Researcher: What surface does this nanobody cover on its target, the YdhG-like domain-containing protein from Chryseobacterium?

The target sequence: MNPIQEYFYRIDEPARSTLLFLRKKILESDPENITETLSFGLPFFKFKKKMLCYLYYSKKHKKHYISFYHGDRLDHPLLISEGRKKFKILLIDENEDLPVELILSLIMEVKKHIKF

The starting nanobody: QVQLVESGGGLVQAGGSLRLSCAASGLTFSDYIMAWFRRAPGKEREFVAAINLDDGKTYYADSVKGRFTISRDHAKNTVSLQMNSLRPEDTAVYYCAASRDLDFLESAEPDDSSYWGQGTRVTVSA

Predicted complex (target, then binder):
Amino acid sequence: MNPIQEYFYRIDEPARSTLLFLRKKILESDPENITETLSFGLPFFKFKKKMLCYLYYSKKHKKHYISFYHGDRLDHPLLISEGRKKFKILLIDENEDLPVELILSLIMEVKKHIKF
Amino acid sequence: QVQLVESGGGLVQAGGSLRLSCAASGLTFSDYIMAWFRRAPGKEREFVAAINLDDGKTYYADSVKGRFTISRDHAKNTVSLQMNSLRPEDTAVYYCAASRDLDFLESAEPDDSSYWGQGTRVTVSA
């Protein structure tokens, strides 16, 4: 099992299946240009080697989340800054439908702000 | 109310060692990720090492791996950086920082989601 897969394996259901589905959708959305890495023990997604987003767990909210780089350029009622200057997070409720279309649209918006 | 205070900086010859300390107050220690960053003259701040205070997992920049060791002390609410085999290129101001999230490790920039110390200077002479 590669280290990225091992990260997800350690997560209990139902969150594991939800996050694995999200991971699949992110990678499938742009298979030529989006790559995943393990950074600081966590799944990071990059667009042409530039930071897009990462997945983590919030002890404060007791939920997993996706953190978007260039969050200062993103505007949506479900995004939370909590003092972050460059990131905003979206909390993932494992007991609700995953908002995949929203997440992918936010990733598309992040891509527009990446400088090469 | 959160305060991070670095200590242990100084002048040392190449090949020598120093131990930096960061005393943390005003936070629930195990809720945080703590890290060391450094800024050399004329350069941007860069990540050095991090420790997740809950599970004790550690992460290092490639340039210091094998030479530096980050550790925690729950009883004293401190994080330490043992720096061995020091080189002149390790000369920098070293900053301790803490956050509940990983954004600061990637951005290396202070914001309202992270706490930062004032820094301690390390000078490594040839």

Modeller: It covers a largely aromatic patch, with Leu42, Tyr54, Tyr56 and Phe87 on the target's strands and Phe40 on a loop. Other target loops supply the positively charged Lys59, Arg84 and Lys85. All structures and outcomes here are computed, not measured. Numbering runs sequentially along each chain, without an antibody scheme, and each variant is compared with the best design so far.

Researcher: What happens with histidine in place of Asp111, in the binder's CDR3?

Modeller: The variant comes out far behind in the prediction. Asp111 rests against the target's Arg84 and Lys85 and hydrogen-bonds to the Lys85 backbone. A bulkier ring may fit poorly there, but the variant has no reliable modelled placement to confirm that.

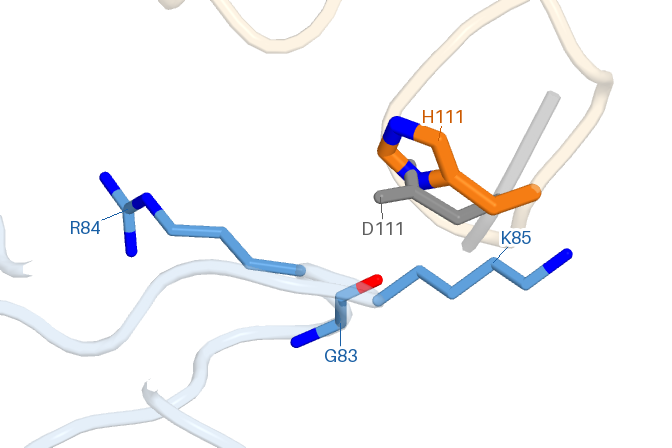
Histidine (orange) in place of the binder's Asp111 (gray), with target residues Gly83, Arg84 and Lys85 in blue. Only one of the repeated predictions is pictured each time, with dashes for its possible hydrogen bonds; the text counts only contacts that most of the models share.

Researcher: And tyrosine in place of Asp101, also in CDR3?

Modeller: That is predicted to weaken binding sharply. Asp101 forms a salt bridge with the target's Arg84, which neutral tyrosine cannot replace. Losing it is a plausible cause, though the new complex is too uncertain to interpret.

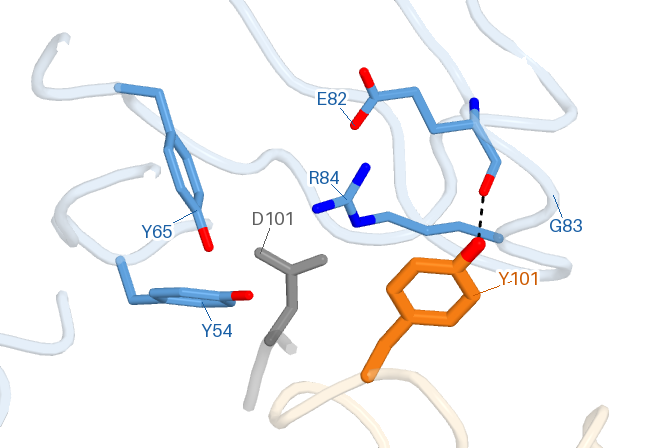
Tyrosine in place of Asp101, with target residues including Tyr54, Tyr65 and Arg84.

Researcher: What about histidine in place of Asp112, in the same loop?

Modeller: The modelled interaction gets much weaker. Asp112 lies against the target's Gly83, and their backbones share a hydrogen bond. Histidine could in principle keep that bond, so the contacts don't explain the drop, and the variant settles into no dependable position.

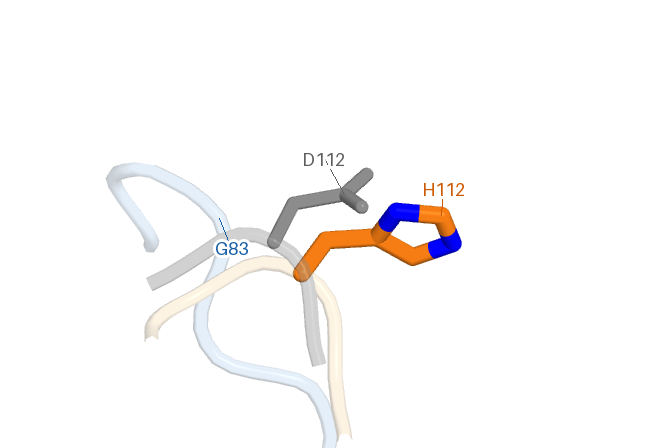
Histidine in place of Asp112, laid onto the earlier design's pose beside the target's Gly83.

Researcher: How does valine in place of Glu106, in CDR3, fare?

Modeller: It is predicted to boost binding greatly, and this becomes the best design so far. Glutamate touches the target's Phe87, whereas valine nestles against both Phe87 and Phe44. A compact hydrophobic group probably suits those rings better than a charge that prefers water. The binder's Glu109 also gains a salt bridge to the target's Lys85, which may contribute.

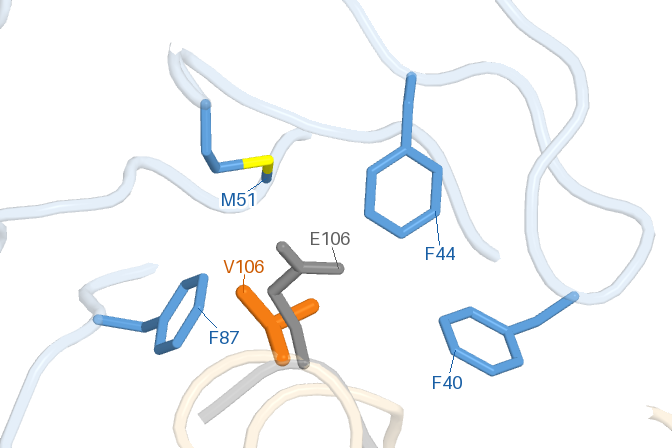
Valine in place of Glu106, with the target's Phe40, Phe44, Met51 and Phe87.

Researcher: With Val106 carried forward, what does tyrosine in place of Asp54 do in CDR2?

Modeller: It diminishes predicted binding substantially. Aspartate pairs with the target's Lys59 in a salt bridge, while tyrosine finds no lasting contact. The swap seems to give up a charge pair for nothing in return.

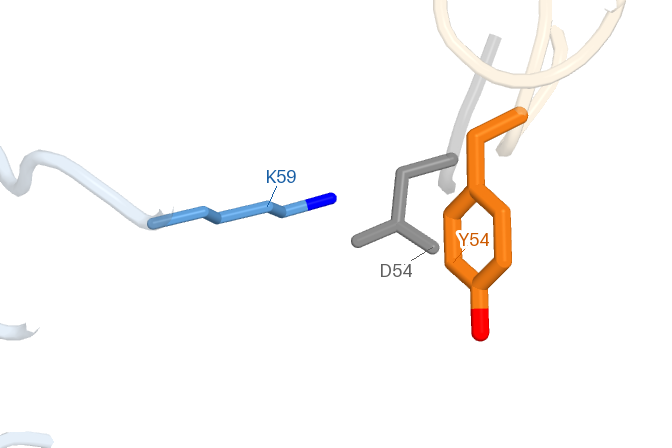
Tyrosine in place of Asp54, with the target's Lys59.

Researcher: And threonine in place of Asp31, in CDR1?

Modeller: This variant falls far behind in the prediction. In the best design so far, Asp31 also forms a salt bridge with the target's Lys59, and threonine makes no persistent contact. Elsewhere, the binder's Ile33 and Tyr59 lose contact with the target's Tyr56 and Gly41 respectively, and its Leu102 loses a backbone hydrogen bond to the target's Tyr54. The charge pair may therefore help steady the wider interface.

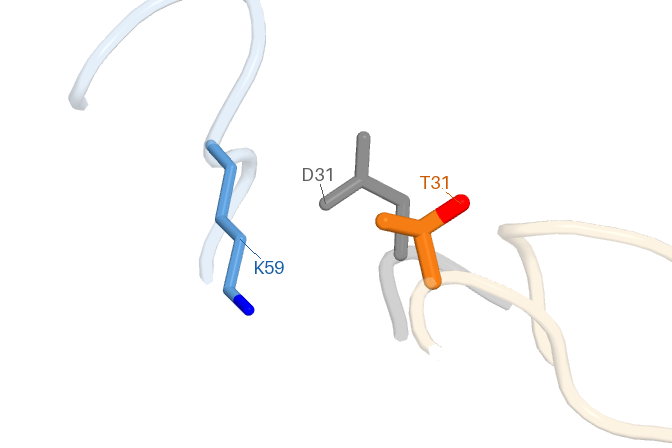
Threonine in place of Asp31, with the target's Lys59.

Researcher: What comes of proline in place of Leu102, in CDR3?

Modeller: The modelled interaction gets stronger, so the swap is kept. Proline retains leucine's contacts with the target's Leu42, Tyr54 and Tyr56, but gives up Phe40 and the backbone hydrogen bond to Tyr54. Beside it, Asp101 gains a hydrogen bond to the target's Tyr65 and Asp103 settles against Tyr54, although the binder's Ile33 loses touch with Tyr56. Proline restricts the backbone and may hold the loop in a shape that suits its neighbours.

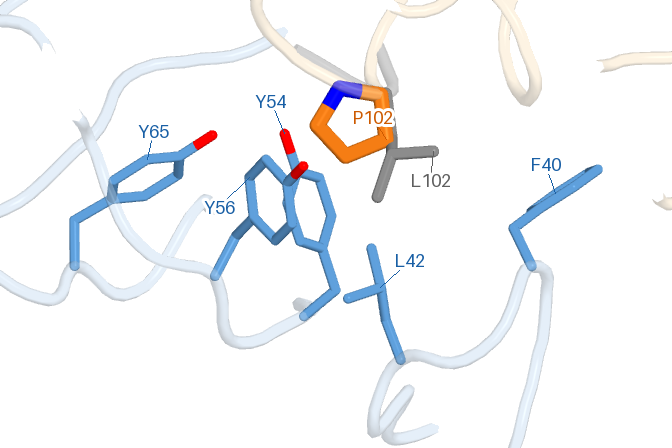
Proline in place of Leu102, with the target's Phe40, Leu42, Tyr54, Tyr56 and Tyr65.

Researcher: Building on Val106 and Pro102, what about threonine in place of Asp103, next along the loop?

Modeller: That is predicted to weaken binding. Threonine preserves the hydrogen bond to the target's Tyr54 and the contact with Phe87, but loses the salt bridge to Arg84 and the close fit against Arg84 and Tyr54. Hydrogen bonding alone apparently cannot stand in for the acid.

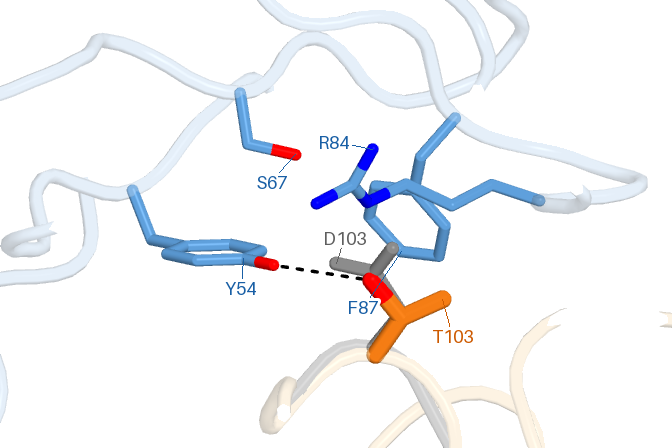
Threonine in place of Asp103, with the target's Tyr54, Ser67, Arg84 and Phe87.

Researcher: How about alanine in place of Lys57, in CDR2?

Modeller: The prediction is essentially unchanged, and Lys57 stays. Lysine sits near the target's Arg10, another positive charge, while alanine has no regular contact. Removing that pairing brings no clear gain, perhaps because water screens the charges or the flexible side chains avoid each other.

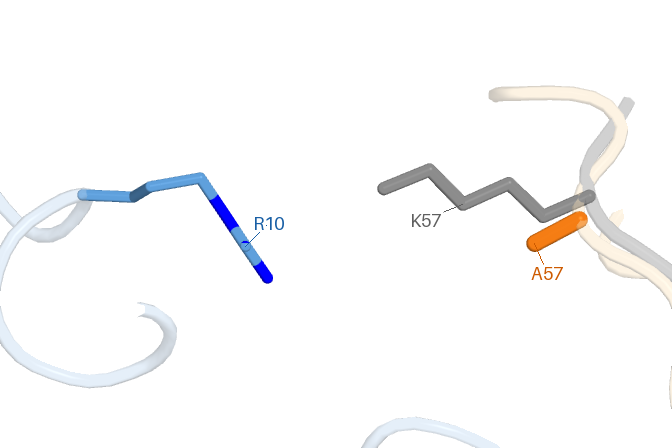
Alanine in place of Lys57, with the target's Arg10.

Researcher: And leucine in place of Arg100, in CDR3?

Modeller: It comes out about level in the prediction, so arginine remains. Either side chain only grazes the target's Tyr56, which probably explains why such different chemistry matters so little.

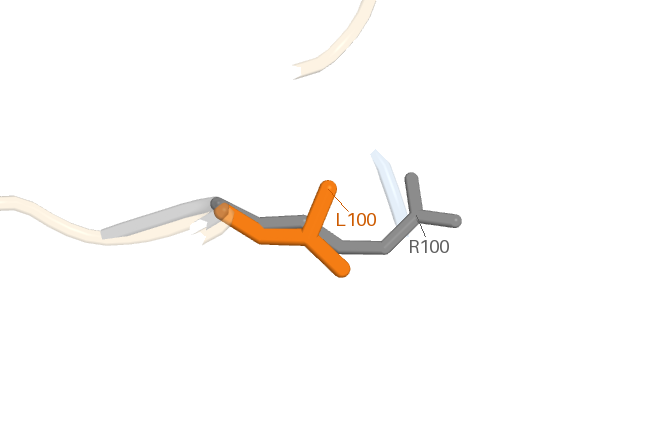
Leucine in place of Arg100, with no target residue close enough to be drawn.

Researcher: What does glutamine in place of Asp112 do in that loop?

Modeller: Predicted binding holds steady, and the swap is not carried forward. Glutamine lies against the target's Gly83 and keeps the bond between the backbones. The negative charge thus seems dispensable here, although the histidine variant suggests that not every side chain is tolerated.

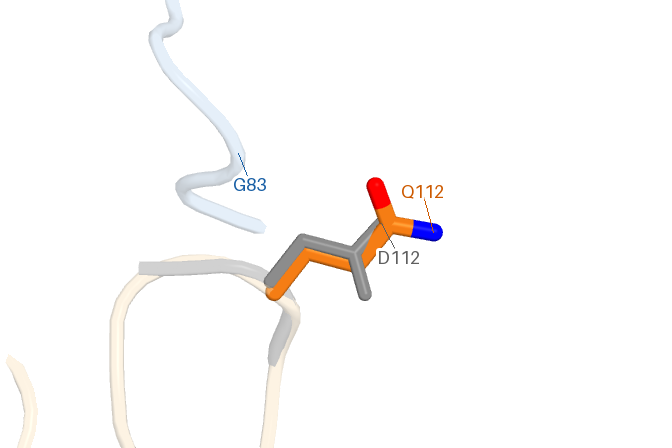
Glutamine in place of Asp112, with the target's Gly83.

Researcher: What about glutamate in place of its neighbour Asp111?

Modeller: The modelled interaction gets far weaker. Glutamate still touches the target's Lys85 and bonds to its backbone, and the binder's Pro110 gains a backbone hydrogen bond to that lysine. However, both position 111 and the binder's Ser113 lose their packing against the target's Arg84. Since the charge is the same, the extra length is the likely problem, which also fits the result for bulky histidine.

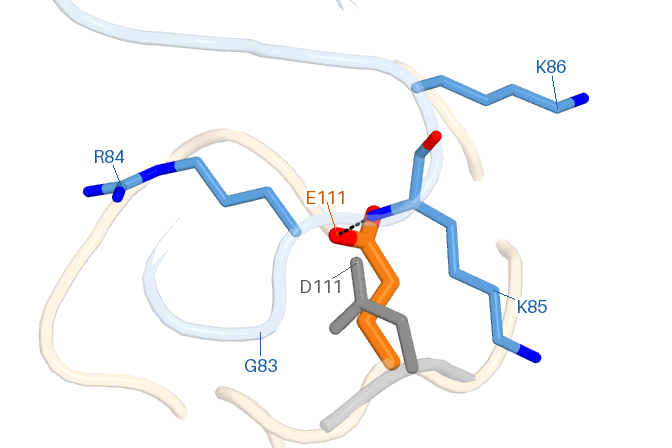
Glutamate in place of Asp111, with the target's Gly83, Arg84, Lys85 and Lys86.

Researcher: How does glutamate in place of Tyr59, in CDR2, compare?

Modeller: It comes out behind in the prediction. Tyrosine covers the target's Phe40 and Gly41. Glutamate still touches Phe40 and adds a hydrogen bond to its backbone, but loses Gly41. A broad ring probably suits this nonpolar loop better than a charged group does.

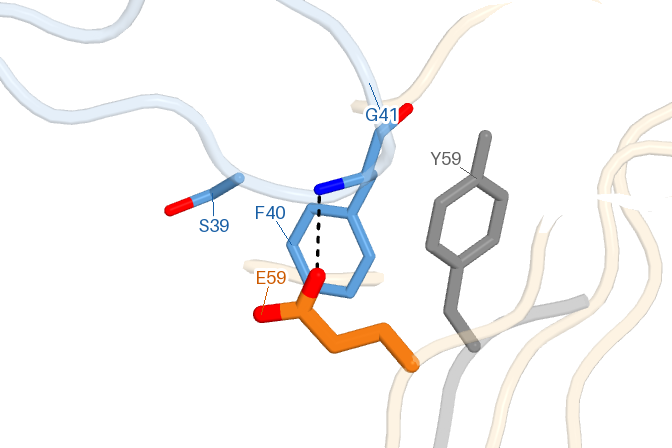
Glutamate in place of Tyr59, with the target's Ser39, Phe40 and Gly41.

Researcher: And phenylalanine in place of Asn52, also in CDR2?

Modeller: This swap is predicted to strengthen binding, and it joins Val106 and Pro102 in the best design so far. Asparagine only brushes the target's Tyr56, whereas phenylalanine sits against both Tyr56 and Phe40. Burying more surface against those rings seems to outweigh the packing that the binder's Asp103 loses with the target's Tyr54.

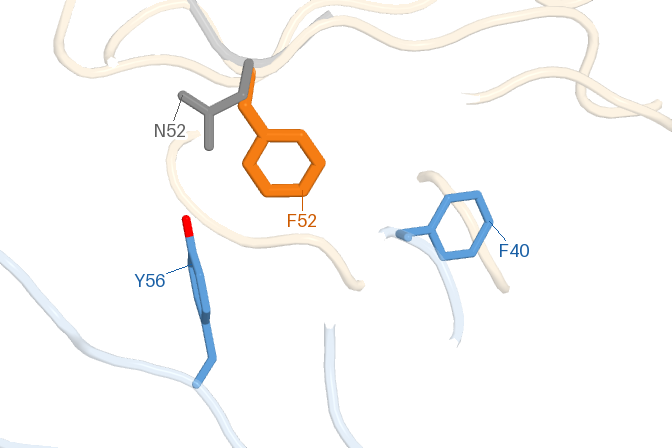
Phenylalanine in place of Asn52, with the target's Phe40 and Tyr56.

Researcher: What happens with tyrosine in place of Leu105, in CDR3?

Modeller: Binding is predicted to diminish greatly. Leucine leans on the target's Phe40, as do the binder's Phe47, Phe52 and Tyr59. A larger ring with a hydroxyl may not fit among them, but without a trustworthy structure for the variant, that remains a guess.

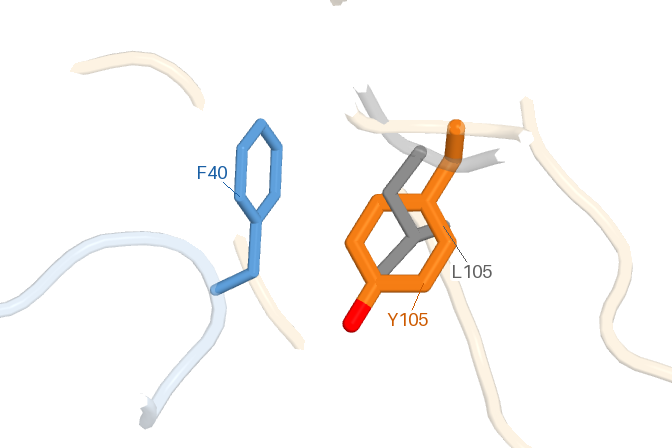
Tyrosine in place of Leu105, with the target's Phe40.

Researcher: What about aspartate in place of Ser113, in the same loop?

Modeller: The modelled interaction gets weaker. Serine fits against the target's Gly83 and Arg84, with a backbone-to-backbone hydrogen bond to Gly83. Aspartate loses that bond and merely skims those residues and the target's Glu82. Its greater size, or repulsion from Glu82, may keep the loops apart.

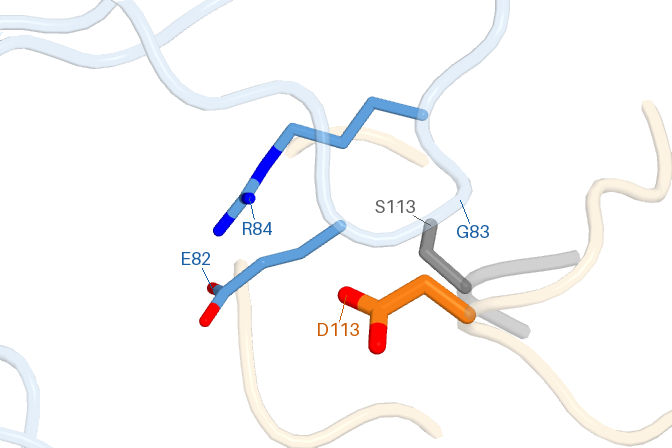
Aspartate in place of Ser113, with the target's Glu82, Gly83 and Arg84.

Researcher: Which variant ranks highest overall?

Modeller: The one with phenylalanine in place of Asn52, proline in place of Leu102 and valine in place of Glu106. It comes out far ahead of the starting nanobody in the prediction, and its interface is modelled with confidence.

Its sequence: QVQLVESGGGLVQAGGSLRLSCAASGLTFSDYIMAWFRRAPGKEREFVAAIFLDDGKTYYADSVKGRFTISRDHAKNTVSLQMNSLRPEDTAVYYCAASRDPDFLVSAEPDDSSYWGQGTRVTVSA

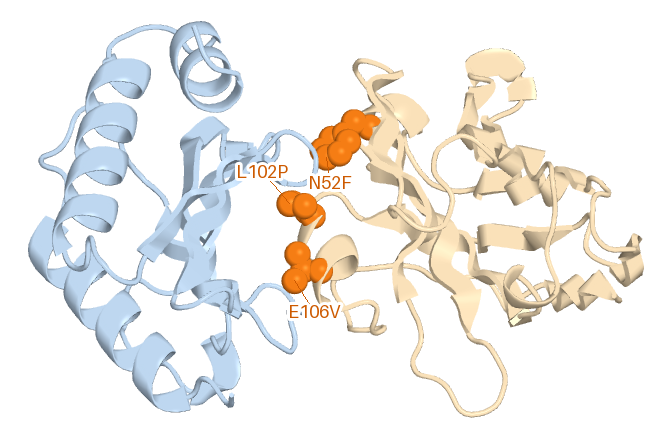
The whole final complex, with the target in pale blue, the binder in pale orange and the changed side chains Phe52, Pro102 and Val106 as orange spheres.

Researcher: So what does this target want from a binder?

Modeller: The predictions favor hydrophobic side chains of suitable size over the aromatic patch. The binder's Val106 meets the target's Phe44 and Phe87, its Pro102 meets Leu42, Tyr54 and Tyr56, and its Phe52 spans Phe40 and Tyr56. The binder's Phe47, Tyr59 and Leu105 complete the cover of Phe40, while its Ile33 touches Tyr56.

They also favor short acids facing the target's positive loops: the binder's Asp31 and Asp54 near Lys59, its Asp101 and Asp103 at Arg84, and its Asp111 against Arg84 and Lys85. Binder positions 112 and 113 hold the target's Gly83 through their backbones, with aspartate or glutamine suiting 112 and small serine suiting 113. Positions 57 and 100 seem indifferent to the swaps tried.

The predictions argue against removing the salt-bridging acids, lengthening Asp111, placing histidine at 111 or 112, or placing tyrosine at 105. They also disfavor new acids at 59 and 113, so negative charge appears to help only where it fits closely against a positive partner.